Mutations in a minibinder against a DUF6310 domain-containing protein

The target is a DUF6310 domain-containing protein from Archangiaceae.

Target sequence: MEPHDRRPECTPRRVPPKGGHPFHNKCADAIPGNAFRGANALVNGKAFDALQPATRRLWEVKTTAIETYNPFVQQMELAQQVEEGLRERELAAACGYDFAIGVRTEVHKKMLEEAEPRLTVVLMPWCK

Starting binder sequence: LKYWLRVALRMLGEFIEKARRKGDDNVKNQAKNFLSRLKNAKTDKEARKIMEEALKFLKRVYKGDD

Predicted complex (target, then binder):
Amino acid sequence: MEPHDRRPECTPRRVPPKGGHPFHNKCADAIPGNAFRGANALVNGKAFDALQPATRRLWEVKTTAIETYNPFVQQMELAQQVEEGLRERELAAACGYDFAIGVRTEVHKKMLEEAEPRLTVVLMPWCK
Amino acid sequence: LKYWLRVALRMLGEFIEKARRKGDDNVKNQAKNFLSRLKNAKTDKEARKIMEEALKFLKRVYKGDD
Repeated sequence: MEPHDRRPECTPRRVPPKGGHPFHNKCADAIPGNAFRGANALVNGKAFDALQPATRRLWEVKTTAIETYNPFVQQMELAQQVEEGLRERELAAACGYDFAIGVRTEVHKKMLEEAEPRLTVVLMPWCK
Repeated sequence: LKYWLRVALRMLGEFIEKARRKGDDNVKNQAKNFLSRLKNAKTDKEARKIMEEALKFLKRVYKGDD
């Protein structure tokens, strides 16, 4: 186990879900093995949408239908999701956690992966 | 941040030109204001805030088209 896992900021703390739409929160809560149902997991100063303790994976859930947006909005939103995802990945990794972005559609998954191959993007078939 | 900023500058520039061609001075001037503020931003935190505001602006502009 890496030494940074013992720092106080790396211990996950249960915090209220940040302003999430009910559908977003439902999809996050349904992630298999999520130990933080009904809450967010605060790790390294960031409130992640879910935590799978068995795999040590933190999650950010995106339920927006980005592929249906006007091209200008779509490109700006994609750039924001990539930037946020890389920051969250680094925060998670600093505490020894894997990181995944959960999305609803294969198109959204491909958009993120093509824009930034370093991101782990996972399709959420349970998010209906 | 450099990737998001590069995209924001490109998208605002293209949007300004389209708004100019349509004669929509109000949204054109608002977009020009965002572009100027981004070019003059002194910190990454300031630039991020301006980019978030610009995204909200574009969402409002296109909300009526959807």

All structures and outcomes described here are computed predictions, and none has been tested experimentally.

1. In the R48->D variant, the binder's predicted hold on the target is weaker than that of the starting design. R48, in binder helix 3, forms a salt bridge with target E83 while lying near the like-charged target R87. The variant cannot be placed reliably on the target, so repulsion between the aspartate and E83 is only a plausible cause. The starting design remains the current lead.

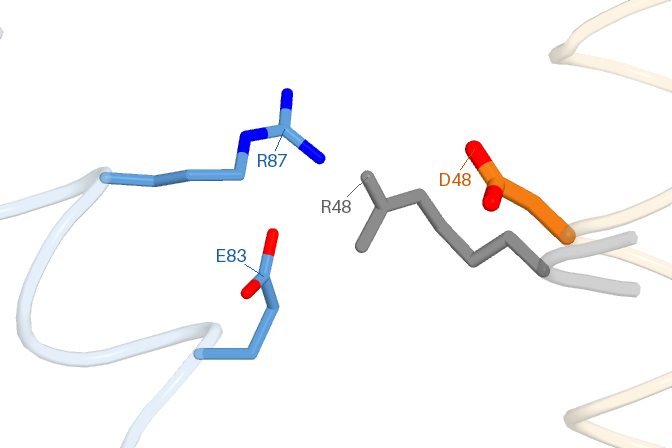
R48->D is overlaid on the earlier design's pose, with the old side chain in gray, the new one in orange, and target E83 and R87 in blue. Throughout, dashed lines are the polar contacts of just the one model drawn; only those that persist from model to model count as bonds in the text.

2. Variant K59->L is modelled as a poorer binder than the current lead and is set aside. K59, in binder helix 3, rests against target V73 and forms a salt bridge with target E77. Leucine offers a nonpolar surface but no charge to pair with E77, which may explain the loss, although the variant's binding geometry is uncertain.

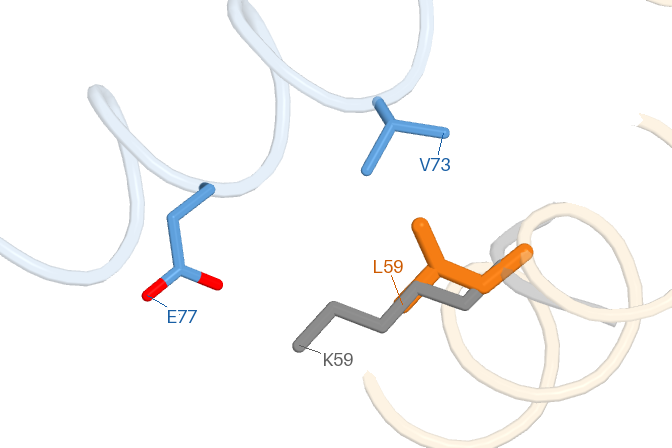
K59->L is overlaid on the earlier design's pose beside target V73 and E77.

3. In the computational screen, F15->V is predicted to strengthen binding. Position 15, in binder helix 1, contacts target F72 both before and after the mutation. The compact valine may fit beside that ring more easily than another aromatic group does. This variant becomes the current lead.

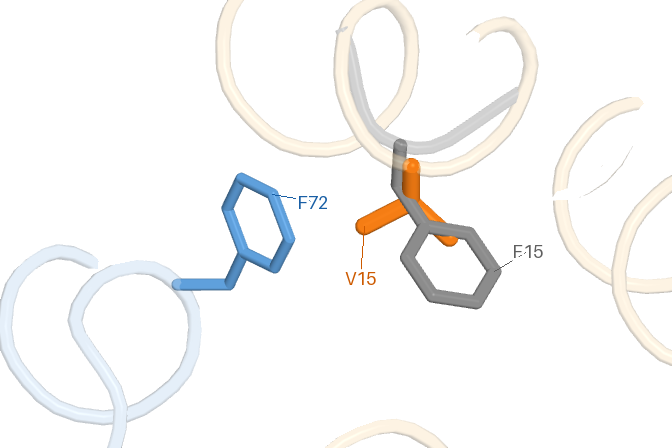
F15->V is shown next to target F72.

4. Consider M11->V, which greatly helps predicted binding. In binder helix 1, valine meets target F72, Q75 and M76 just as methionine does, and the neighboring binder residue R10 gains a hydrogen bond to Q75. A shorter, less flexible side chain may let the helix settle more snugly against the target. The mutation joins F15->V in the current lead.

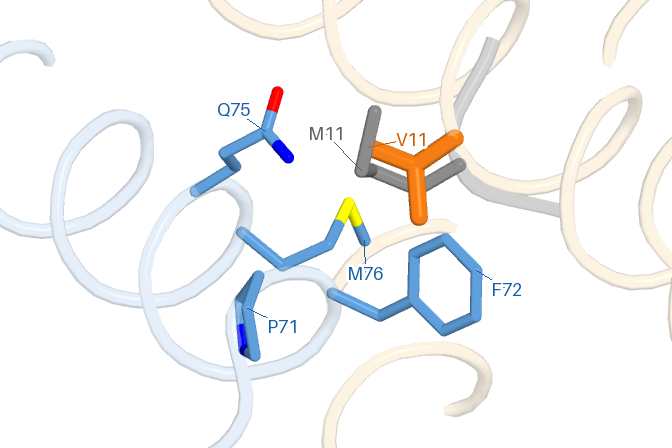
M11->V is shown among target P71, F72, Q75 and M76.

5. Once A8->M is introduced, the modelled interaction weakens sharply. A8, in binder helix 1, sets its methyl group against target M76, whereas the methionine variant yields no dependable bound arrangement. The space probably suits a small side chain, and alanine is kept.

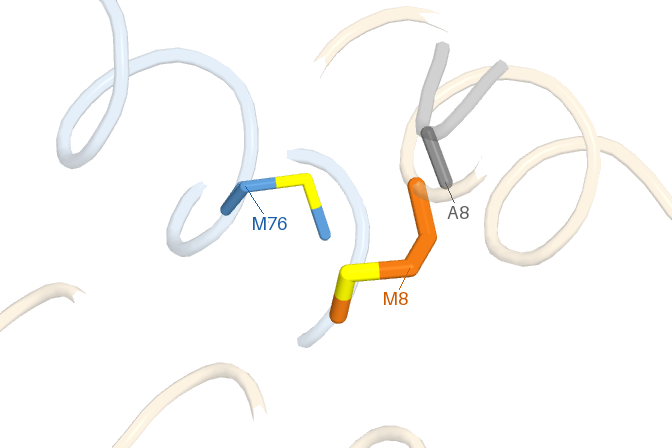
A8->M is shown with target M76.

6. In the K18->E/K63->G variant, the binder's predicted hold is stronger. Position 18, in binder helix 1, lies against target F72 as either lysine or glutamate. In the binder's C-terminal loop, K63 has no consistent target contact, while G63 just grazes target V73. These small differences do not explain the gain, and neither mutation can be credited alone. Both pass into the current lead.

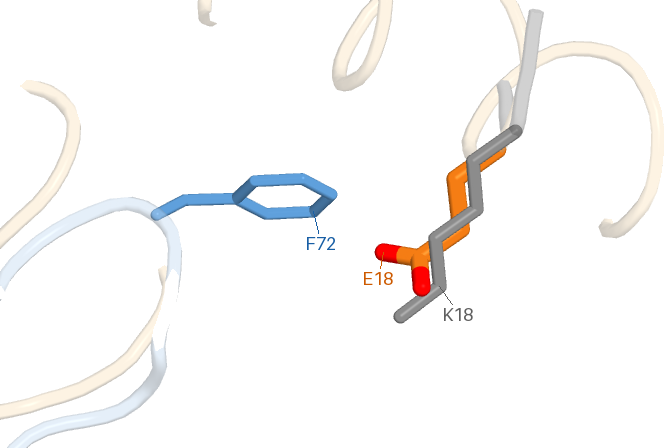
K18->E is shown beside target F72.

7. Variant W4->F/L58->V behaves as a weaker binder in the predictions and is not retained. In binder helix 1, F4 keeps the tryptophan's contacts with target A79 and Q80 but no longer reaches E83. In helix 3, V58 adds target F72 and V73 to the leucine's contact with M76. Elsewhere, binder A8, E18 and Y62 lose contact with target M76, F72 and V73, respectively. This suggests a wider shift in fit, which cannot be assigned to either mutation from this round.

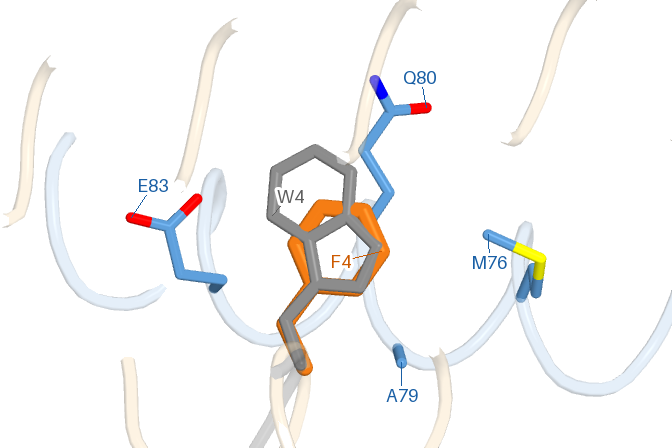
W4->F is shown with target M76, A79, Q80 and E83.

8. In the screen, Y62->S is predicted to weaken binding severely. Y62, in binder helix 3, lies across target N70, F72 and V73. Serine replaces that packing with a hydrogen bond to N70, and binder K59 picks up a contact with target Y69. These gains apparently cannot make up for the broad aromatic surface, so the current lead keeps tyrosine.

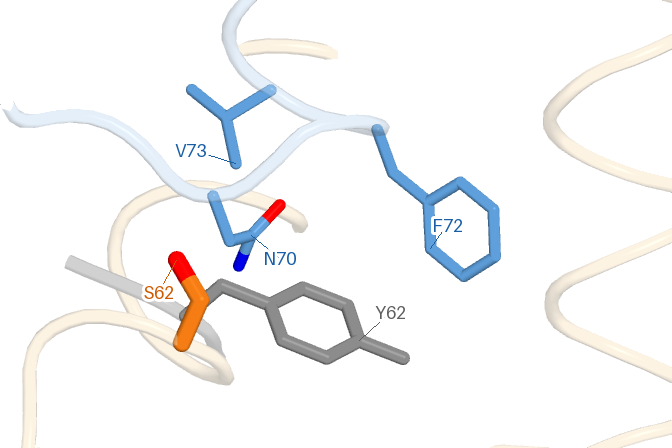
Y62->S is shown against target N70, F72 and V73.

9. The next mutation, E52->Y, makes essentially no difference to predicted binding. E52, in binder helix 3, only brushes target Q80, whereas tyrosine rests against it more fully. Added contact at this spot seems to bring little benefit, and the current lead is unchanged.

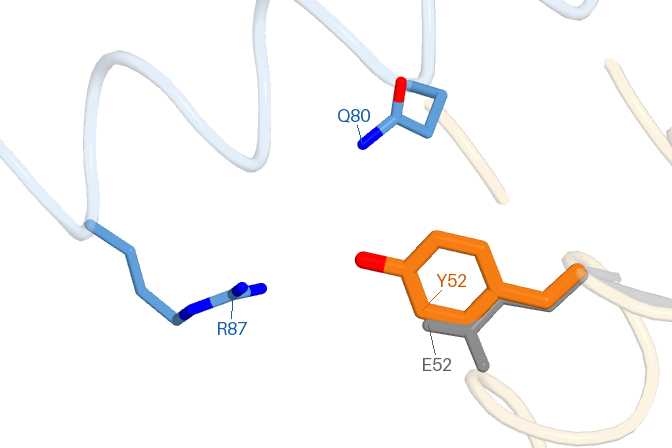
E52->Y is shown near target Q80 and R87.

10. With V15->E in place, the computed interaction weakens. The glutamate in binder helix 1 still contacts target F72, but holding a charge against that nonpolar ring probably costs it favorable contact with water. Together with round 3, this points to a side chain that is both compact and hydrophobic. Valine stays.

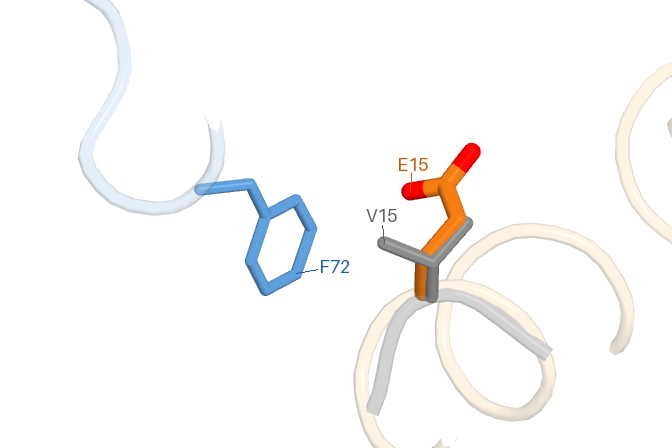
V15->E is shown next to target F72.

11. In the L1->Y variant, the binder's hold is predicted to be weaker. Leucine and tyrosine alike make only glancing contact with target E83 from the binder's N-terminal loop, so the contacts do not account for the result. Leucine is retained.

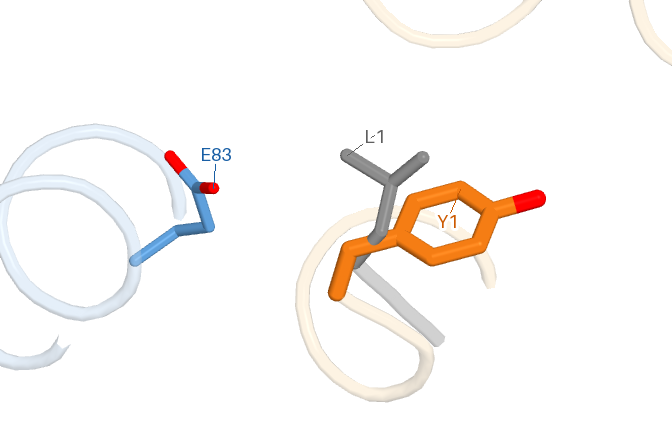
L1->Y is shown near target E83.

12. Variant K59->D is modelled as a much poorer binder and is dropped. The short aspartate in binder helix 3 loses the salt bridge to target E77 and scarcely reaches target V73, from which binder Y62 also disengages. As in round 2, the positive charge is removed, and here a negative one may also repel E77. Both rounds suggest that lysine suits the site by combining a long hydrocarbon stem with a charged tip.

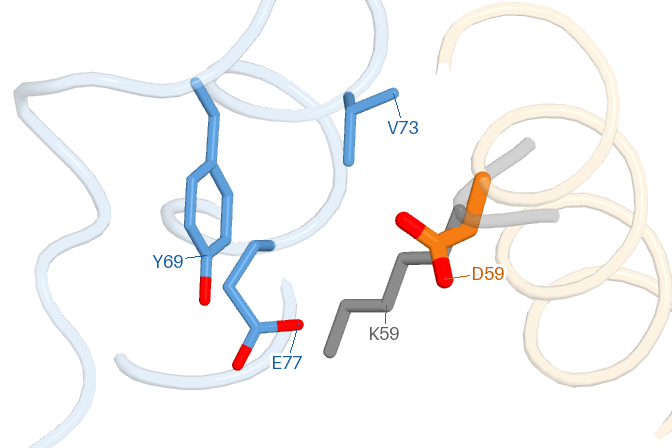
K59->D is shown with target Y69, V73 and E77.

13. The screen predicts that G63->I weakens binding. In the binder's C-terminal loop, glycine's faint contact with target V73 gives way to isoleucine packing against target Y69, while binder E18 loses contact with target F72. A bulky, branched residue may restrict the loop and disturb the nearby fit. The current lead keeps glycine.

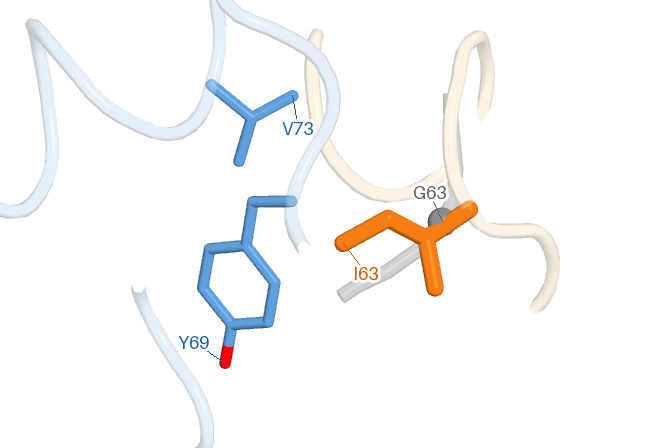
G63->I is shown beside target Y69 and V73.

14. Consider A8->F, which hurts predicted binding. Phenylalanine preserves the contact between binder helix 1 and target M76, but binder Y3 loses target V82, and binder E52 comes near the like-charged target E84. As with methionine in round 5, crowding is a reasonable inference, although size alone does not explain why methionine fares worse. Alanine remains.

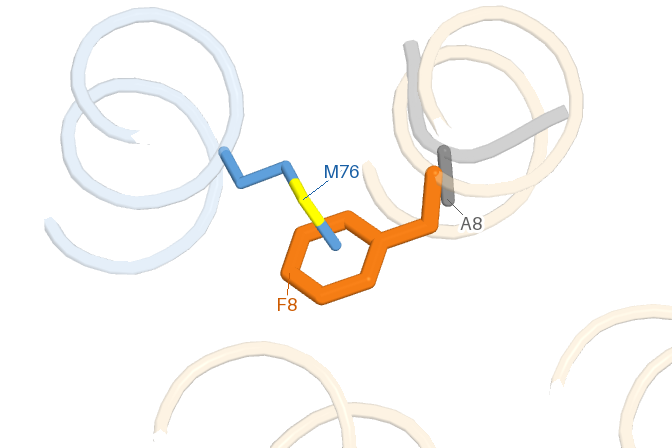
A8->F is shown against target M76.

15. Once E18->D/N33->L is introduced, the modelled interaction persists at about the same strength. Aspartate maintains the glutamate's contact with target F72 from binder helix 1, and position 33, in binder helix 2, has no lasting contact with the target in either form. Binder L55 loses its contact with target Q80 without an evident net cost. Neither mutation is carried forward.

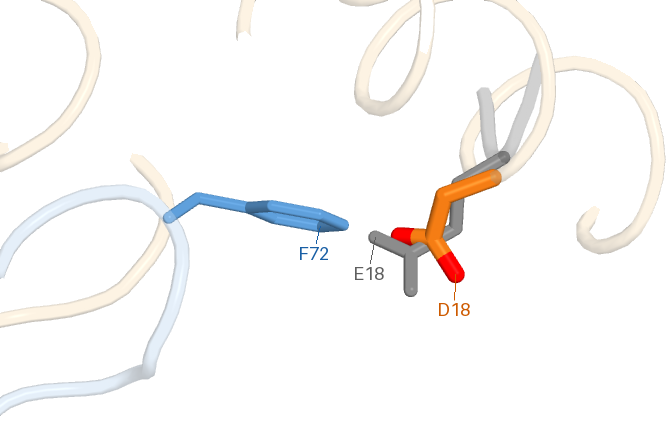
E18->D, from the double mutant, is shown with target F72.

16. In the variant carrying E18->D alone, the binder's predicted hold is essentially unchanged. The shorter acid again meets target F72, although binder L58 no longer contacts target M76. Position 18 thus appears to accept either acidic residue, and comparison with round 15 suggests that N33->L has little effect. The current lead retains glutamate.

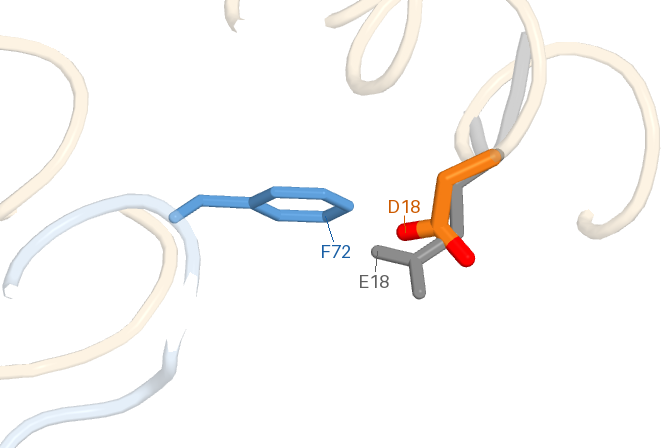
The single mutation E18->D is shown with target F72.

17. Variant L58->I is computed to be a weaker binder and is not adopted. From binder helix 3, isoleucine touches target F72 and V73 as well as M76, but binder Y62 loses its contact with V73. The same exchange accompanies valine in round 7. Branching next to the backbone at position 58 may therefore displace Y62, although a separate cost of W4->F in that round remains possible.

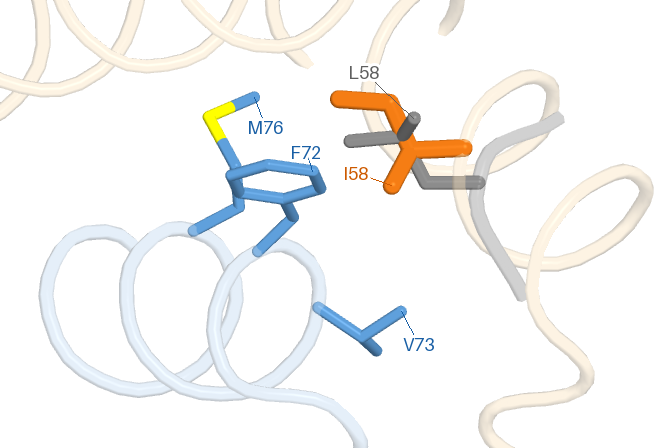
L58->I is shown among target F72, V73 and M76.

18. In the screen, Y3->F is predicted to leave binding about the same. Either ring, in binder helix 1, lies against target A79 and V82. These partners are nonpolar, which is consistent with the tyrosine hydroxyl contributing little. The current lead keeps tyrosine.

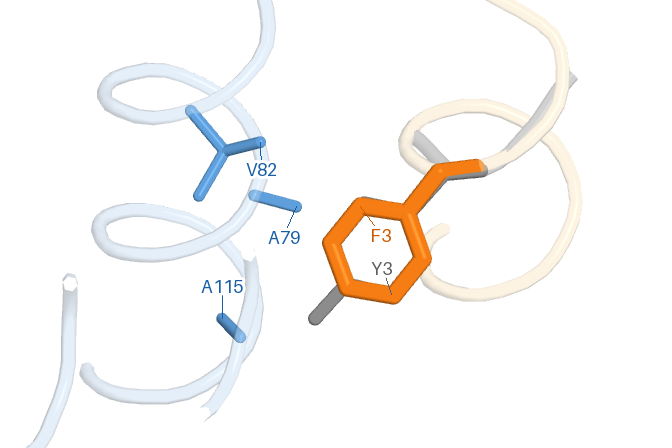
Y3->F is shown with target A79, V82 and A115.

19. The mutation R48->Q has no appreciable effect on predicted binding. In the current lead, R48 of binder helix 3 still lies near the like-charged target R87 but lacks the starting design's salt bridge to target E83. Glutamine makes no persistent target contact. The loss in round 1 may therefore reflect the introduction of aspartate more than the removal of arginine, although the two rounds start from different designs. Arginine is kept.

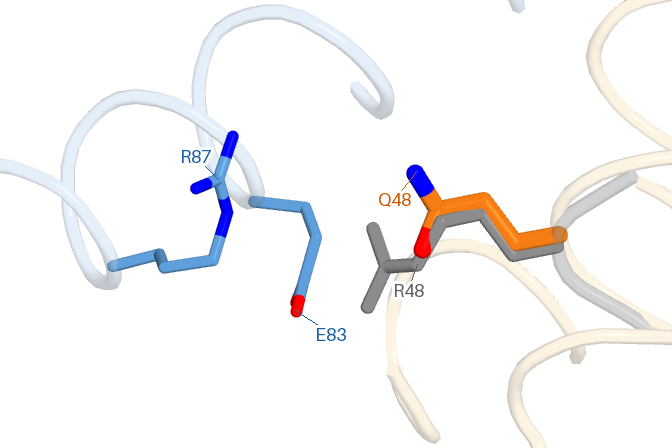
R48->Q is shown near target E83 and R87.

The best design in the series is the lead from round 6, which carries M11->V/F15->V/K18->E/K63->G. It is predicted to bind far better than the starting design, and its interface is modelled with confidence.

Final binder sequence: LKYWLRVALRVLGEVIEEARRKGDDNVKNQAKNFLSRLKNAKTDKEARKIMEEALKFLKRVYGGDD

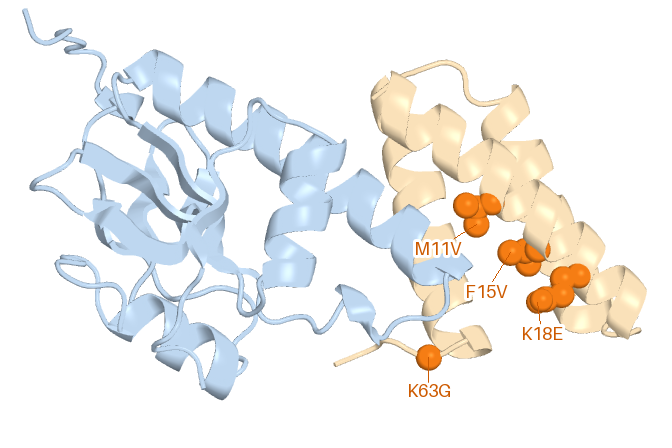
The final complex is shown with the target in pale blue, the binder in pale orange, and the side chains that differ from the start as orange spheres.

The predictions favor a binder whose helices 1 and 3 cover the largely nonpolar helical surface formed by target F72, V73, M76 and A79. On binder helix 1, compact side chains do best at the center: alanine at position 8 against target M76, and valines at 11 and 15 against target F72. Beside them, binder V7 adds packing and R10 hydrogen-bonds to target Q75, though neither is varied here. Aromatic residues at binder positions 3 and 4 cover the region around target A79, with tyrosine or phenylalanine equally suitable at 3 and tryptophan the safer choice at 4.

On binder helix 3, the favored arrangement has leucines at 55 and 58 against target M76, lysine at 59 paired with target E77, and tyrosine at 62 spanning target N70, F72 and V73. An acidic residue at binder position 18 and glycine at 63 are favored as a pair, while positions 33 and 52 tolerate the replacements tried and 48 accepts glutamine.

The predictions disfavor bulk at binder position 8, acidic residues at 15 or 48, loss of the positive charge at 59, and loss of the ring at 62, as well as tyrosine at 1 and isoleucine at 58 or 63. Overall, they favor preserving a close fit around target F72, V73 and M76 over simply adding contacts.